A binder for this site on dihydroneopterin aldolase from Burkholderiales faced a mixed chemical problem. Across a short helix, a strand and neighbouring loops, aromatic and aliphatic side chains lay among charged residues and polar backbone groups, so covering nonpolar surface also meant accommodating polar atoms.

Target sequence: MNTRTAPAARPDAPPPSLHHCRKLFLRRLEVQAQIGIHDFEQVAPQRLWIDVDLYVPYAQTTPARDQIDEVVDYDYVRAVVAERLAQGPIGLQETLCDDLAQRLLAHPGVQAVRLSTCKPDVYPDCDGVGVEVFHAKAEHPGAASA

Starting minibinder, 75 residues: GLRFTEEEFRAIRRFARRSPPKMRRNVEAYLEAAEEEGVAADRVERALRRLAERHGMGREFRELMRRLNRLRRRR

Predicted structure:
Amino acid sequence: MNTRTAPAARPDAPPPSLHHCRKLFLRRLEVQAQIGIHDFEQVAPQRLWIDVDLYVPYAQTTPARDQIDEVVDYDYVRAVVAERLAQGPIGLQETLCDDLAQRLLAHPGVQAVRLSTCKPDVYPDCDGVGVEVFHAKAEHPGAASA
Amino acid sequence: GLRFTEEEFRAIRRFARRSPPKMRRNVEAYLEAAEEEGVAADRVERALRRLAERHGMGREFRELMRRLNRLRRRR
């Protein structure tokens, strides 16, 4: 007999320190990537799925004029991914995830990044194998008041 | 040796069509690498063997290799 328990907290809930942020996201951005340490992965590129969550502060990214220059553009995310993949082969998904997260965090409007990569074509008996990272800028303790 | 002949490419494409979709995508990528990037035929064959083993297509891969060997003995 199974004991019923309350559902666990959702893993995609924003961390408490990010409740003042808007989430911008891409789901299942599909690319061809030269990635992997195994010989059979190194022969040719493979499909890679990338999920990105950017946490951007409302204070800096709330449009007043309905104009693209007031927000972080999701085309920027696509460009960062394309540029990194163009730099050559990658061994580990951990390496790619960390590099992409660091590049995205460099944007002044981005406070935190949740990013994953997934190889959907490696195993026949699962939907994919992947890595997920979360990186955030340090918060300023007691930010100076005006 | 270093490159597949046209007959060999056709045999491998036929093998790809009989493969599960995830495997087929990888076989097609290997063929493109062989045609466009000059990846050596023996390297592609080793990759195909491992791919086939992961997808339970070992018997079909051995059939492919028997066919490729017959084509090569035709000199």

No candidate was made or assayed; all structures and outcomes were computed. Each was compared with the parent sequence, the best design at that point, and a replacement was carried forward only where stated.

## Candidate 1: Tyr30→Phe

Tyr30, in binder helix 2, hydrogen-bonded to the backbone of target Phe40 and lay against target Val43 and Ala44. With Tyr30→Phe, predicted affinity was lower than for the parent sequence. No reliable binding arrangement emerged. Phenylalanine kept the ring but lacked the hydroxyl, suggesting that the hydrogen bond mattered.

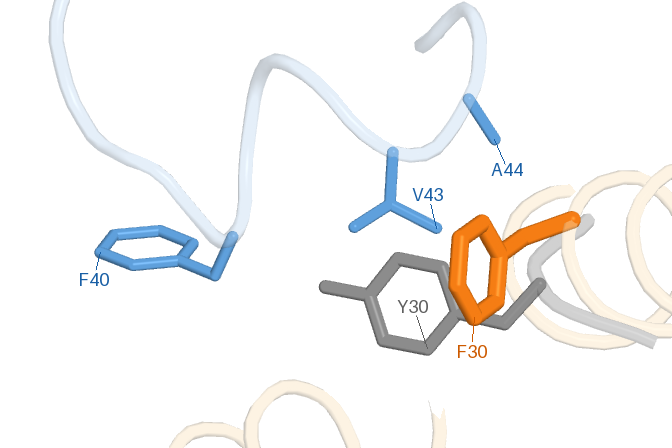
Tyr30→Phe overlaid on the parent pose, with the old side chain gray, the new one orange, and target Phe40, Val43 and Ala44 blue. The close-ups each come from a single predicted structure, whose polar contacts are dashed; a bond that most other predictions lack is treated as absent in the text.

## Candidate 2: Ala29→Gly

Ala29, in binder helix 2, only grazed target Ala44 and Pro45. If tested, Ala29→Gly was expected to fall far behind the parent sequence. The binder's placement became uncertain. Such light contact hardly explained the loss, although glycine's flexibility may have destabilized the helix.

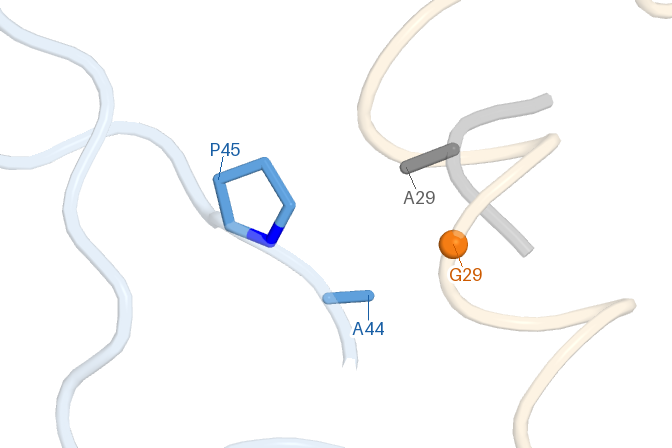
Ala29→Gly with target Ala44 and Pro45.

## Candidate 3: Arg54→His

Arg54, in binder helix 3, rested against target Phe40, Val122 and Tyr123. The Arg54→His variant was predicted to bind about as well as the parent sequence, which was retained. Histidine touched only target Phe40, while binder Asn26 lost its hydrogen bond to target Asp121 and binder His55 left target Pro124. Arginine's longer reach therefore seemed dispensable.

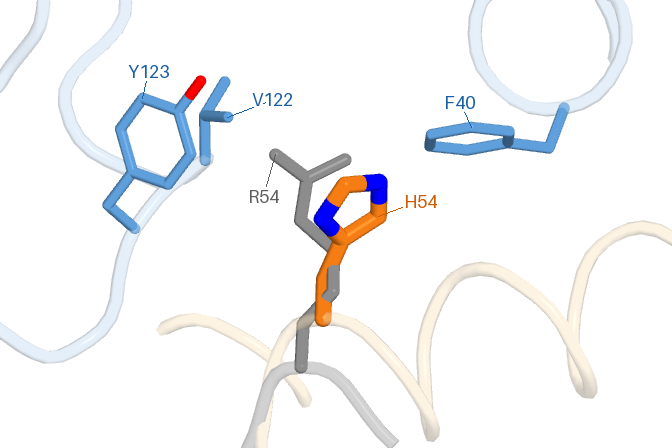
Arg54→His with target Phe40, Val122 and Tyr123.

## Candidate 4: Ala33→Trp

Ala33, in binder helix 2, made marginal contact with target Val43 and Ala44. Once Ala33→Trp was introduced, the modelled interaction was severely undermined. The complex had no dependable geometry, probably because the bulky indole could not fit so close to the target.

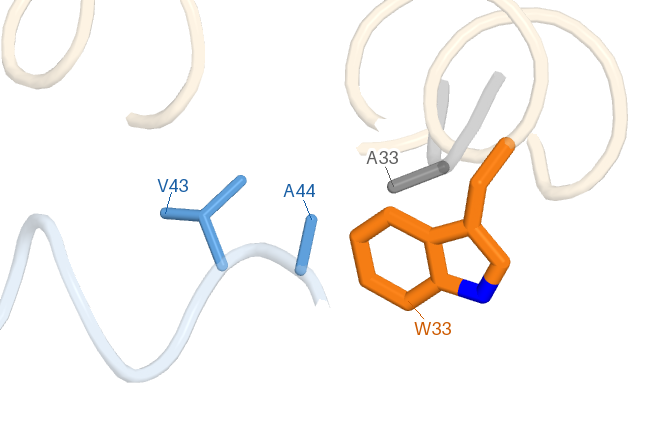
Ala33→Trp overlaid on the parent pose, with target Val43 and Ala44.

## Candidate 5: Ala29→Ile

Ala29→Ile enlarged the binder side chain that brushed target Ala44 and Pro45. Predicted binding worsened greatly, and the new contacts could not be assigned. Branched isoleucine may have crowded the target. Together with the glycine result, this suggested a need for a residue both small and helix-favoring.

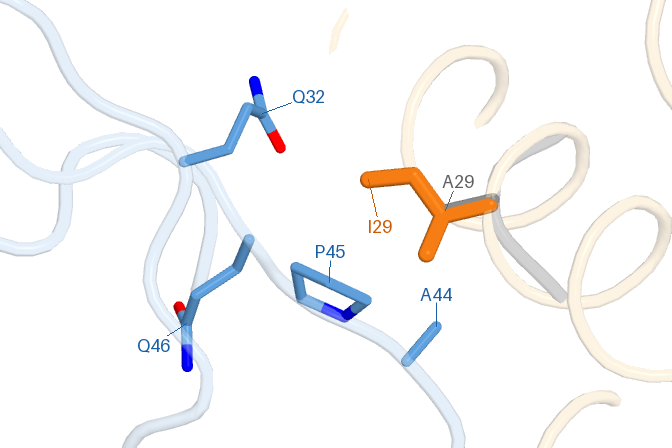
Ala29→Ile overlaid on the parent pose, with target Gln32, Ala44, Pro45 and Gln46.

## Candidate 6: Arg25→Glu

Arg25, in binder helix 2, formed a salt bridge with target Asp121 and touched target Arg47 despite their shared charge. With Arg25→Glu, computed affinity was far lower than for the parent sequence. No clear docking position remained. Charge reversal probably turned attraction to Asp121 into repulsion, outweighing any relief near Arg47.

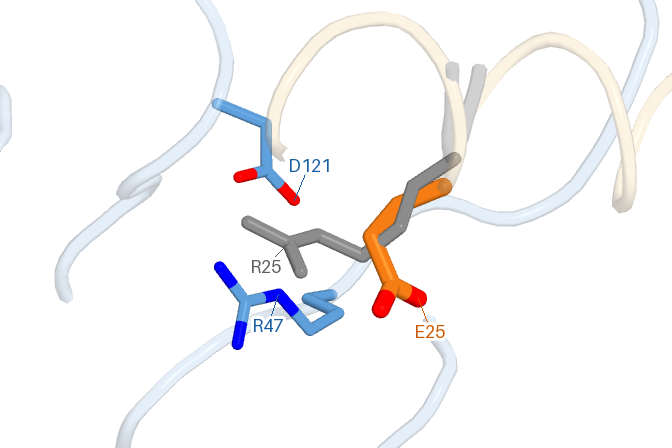
Arg25→Glu with target Arg47 and Asp121.

## Candidate 7: Ala47→Trp

Ala47, in binder helix 3, sat against target Phe40. In a test, Ala47→Trp was expected to trail the parent sequence by a wide margin. The binder could not be positioned reliably. Alanine's methyl group presumably allowed a close approach that tryptophan obstructed.

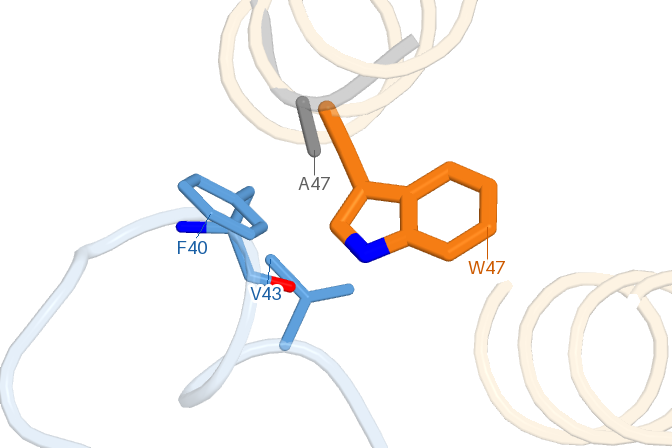
Ala47→Trp overlaid on the parent pose, with target Phe40 and Val43.

## Candidate 8: Lys22→Leu

Lys22, in binder helix 2, hydrogen-bonded to the backbone of target Pro120, Tyr123 and Cys126 and lay along target Pro120 and Asp121. The Lys22→Leu variant was predicted to bind much less tightly than the parent sequence. Its binding mode was unresolved. The likely cause was loss of the ammonium group, which can donate hydrogen bonds to converging backbone carbonyls.

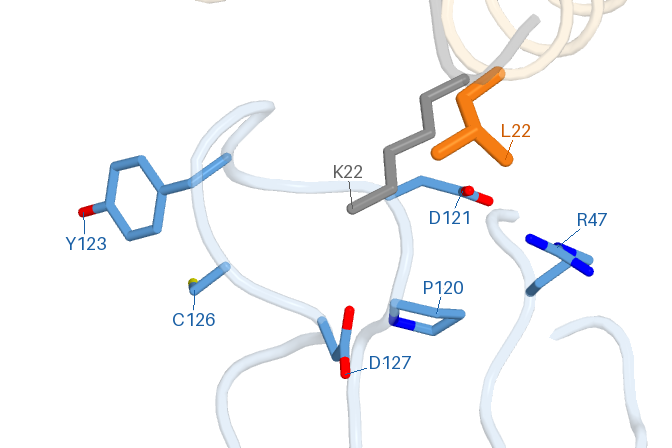
Lys22→Leu with target Arg47, Pro120, Asp121, Tyr123, Cys126 and Asp127.

## Candidate 9: Tyr30→Gln

Binder Tyr30 offered its hydroxyl to the backbone of target Phe40 while covering target Val43 and Ala44. Once Tyr30→Gln was made, the computed interaction was weakened, and no trustworthy arrangement was found. Glutamine could donate a hydrogen bond but was shorter and more flexible. Taken with phenylalanine, it implied that ring and hydroxyl both contributed.

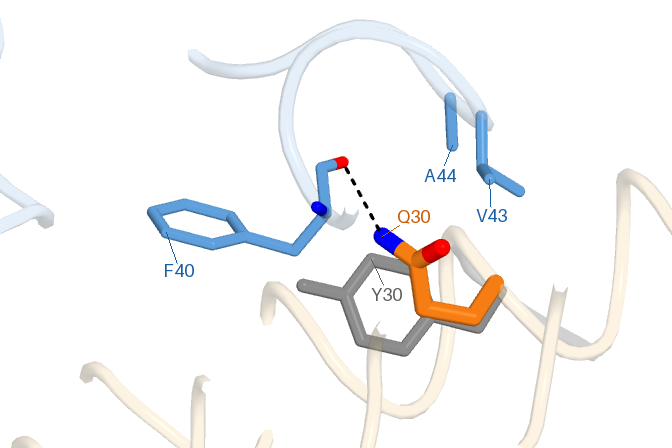
Tyr30→Gln with target Phe40, Val43 and Ala44.

## Candidate 10: Asn26→Asp

Asn26, in binder helix 2, hydrogen-bonded to the backbone of target Asp121. Predicted binding worsened sharply with Asn26→Asp, leaving the interface poorly defined. Although similar in shape, aspartate lacked the amide donor and put negative charge near an acidic residue; either change could have accounted for the loss.

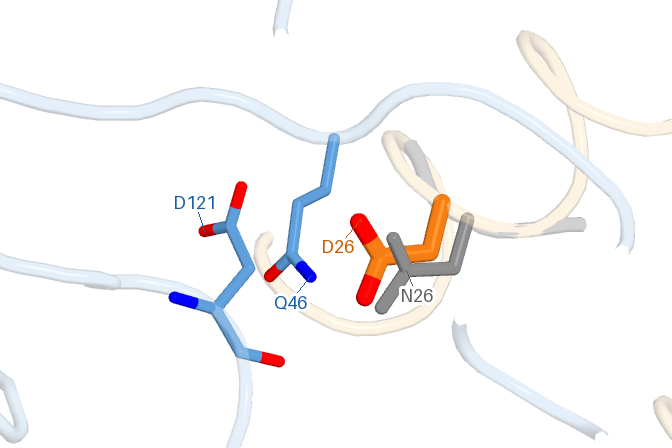
Asn26→Asp overlaid on the parent pose, with target Gln46 and Asp121.

## Candidate 11: Lys22→Tyr

Lys22→Tyr put an aromatic ring where the binder's lysine had engaged the backbone of target Pro120, Tyr123 and Cys126. Predicted affinity was far below that of the parent sequence. No convincing complex resulted. A neutral hydroxyl on a rigid ring apparently could not substitute for a flexible, charged donor.

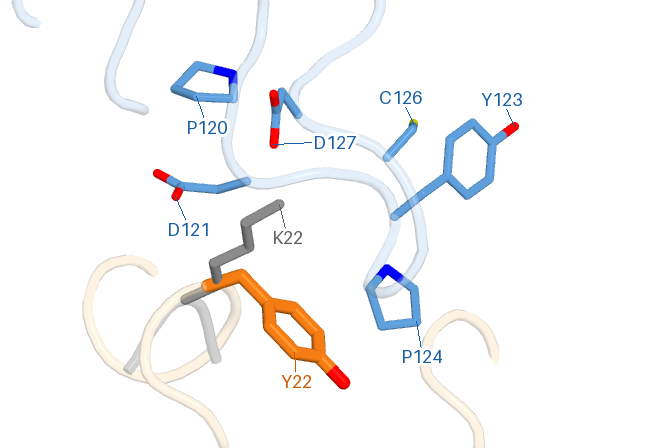
Lys22→Tyr with target Pro120, Asp121, Tyr123, Pro124, Cys126 and Asp127.

## Candidate 12: His55→Phe

His55, in binder helix 3, touched target Pro124. If tested, His55→Phe was expected to finish far ahead of the parent sequence, and it was carried forward. Phenylalanine spread across target Val122, Tyr123 and Pro124, and binder Arg43 gained a hydrogen bond to the backbone of target Gln42. The larger, nonpolar ring probably suited this hydrophobic stretch of loop better than imidazole did.

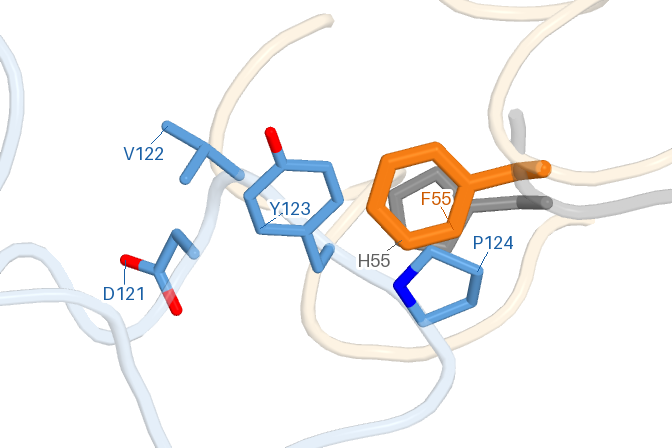
His55→Phe with target Asp121, Val122, Tyr123 and Pro124.

## Candidate 13: Arg50→Glu

In the new parent sequence, Arg50 of binder helix 3 contacted target Asp39 and Phe40, forming a salt bridge with the former. The Arg50→Glu variant was predicted to bind more tightly and became the parent sequence. Glutamate stayed against target Phe40 and hydrogen-bonded to its backbone, while binder Arg54 lost contact with target Tyr123. A carboxylate can accept a bond from a backbone amide near the start of a helix, which may have outweighed the lost salt bridge and the like charge of target Asp39.

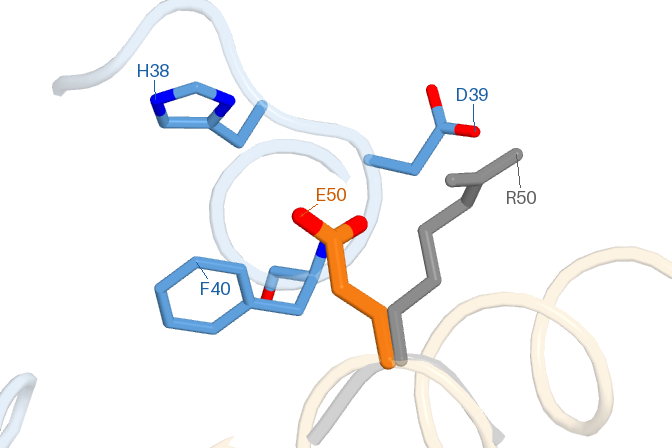
Arg50→Glu with target His38, Asp39 and Phe40.

## Candidate 14: Asn26→His

The contact made by binder Asn26 was still its hydrogen bond to the backbone of target Asp121. Once Asn26→His was made, the modelled interaction was strengthened, and the replacement was kept. Histidine preserved that bond and also pressed against target Phe40, Gln46 and Asp121, although binder Ala47 parted from target Phe40 and binder Phe55 from target Val122. Unlike aspartate, the ring likely added buried surface while retaining a donor and avoiding negative charge.

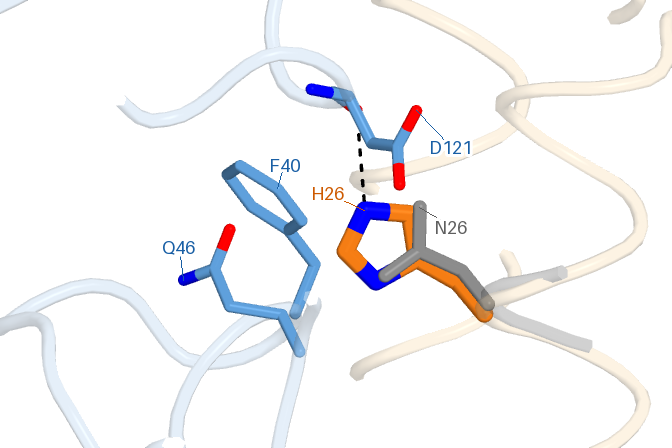
Asn26→His with target Phe40, Gln46 and Asp121.

## Candidate 15: Leu51→Met

Leu51, in binder helix 3, lay against target Phe40. Predicted binding worsened with Leu51→Met. Methionine still touched that ring, but binder Arg43 lost its hydrogen bond to the backbone of target Gln42. The local contacts did not explain the decline; a more flexible side chain may have seated the helix less firmly.

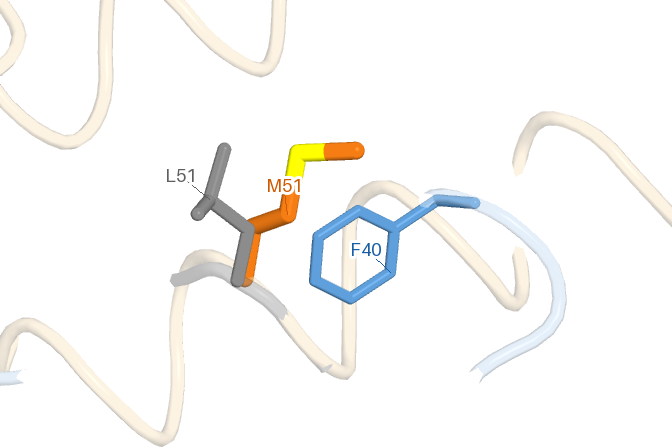
Leu51→Met with target Phe40.

## Candidate 16: Arg25→Glu

In the current parent sequence, binder Arg25 still paired with target Asp121 and touched target Arg47. If tested in this background, Arg25→Glu was expected to come out behind. Glutamate contacted both target residues, but like charges replaced the salt bridge at Asp121. The penalty was smaller than before, perhaps because the retained replacements helped hold the binder in place.

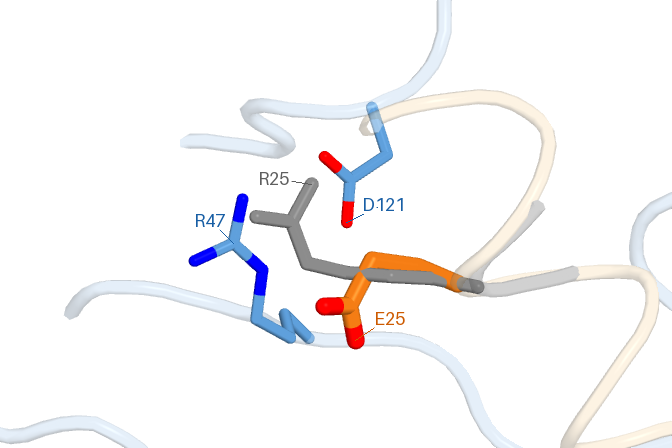
Arg25→Glu with target Arg47 and Asp121.

## Final design and site preferences

The best design overall was candidate 14, carrying Asn26→His/Arg50→Glu/His55→Phe, and it was predicted to bind far better than the starting sequence, with a confidently modelled interface.

Final sequence: GLRFTEEEFRAIRRFARRSPPKMRRHVEAYLEAAEEEGVAADRVERALRELAERFGMGREFRELMRRLNRLRRRR

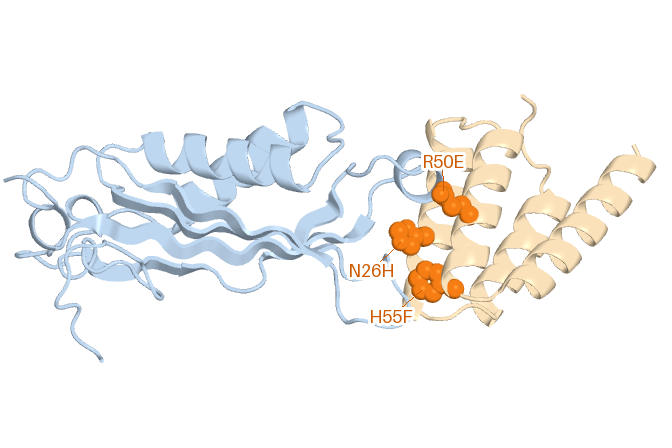
The whole final complex, with the target pale blue, the binder pale orange and side chains that differ from the start as orange spheres.

On binder helix 2, the predictions favored hydrogen-bond donors and positive charge facing the target loop around Asp121: Lys22 for its backbone, Arg25 for the salt bridge, and His26 for a backbone bond with added packing. Binder Tyr30 appeared to need both ring and hydroxyl to engage target Phe40 and Val43.

On binder helix 3, they favored a nonpolar aromatic, Phe55, against target Tyr123 and Pro124, an acceptor, Glu50, at the backbone of target Asp39 and Phe40, and aliphatic Leu51 against the ring of target Phe40. Binder position 54 tolerated histidine in place of arginine.

The predictions argued against bulk in place of binder Ala29, Ala33 or Ala47, glycine at position 29, acidic residues at positions 25 and 26, and leucine or tyrosine at position 22.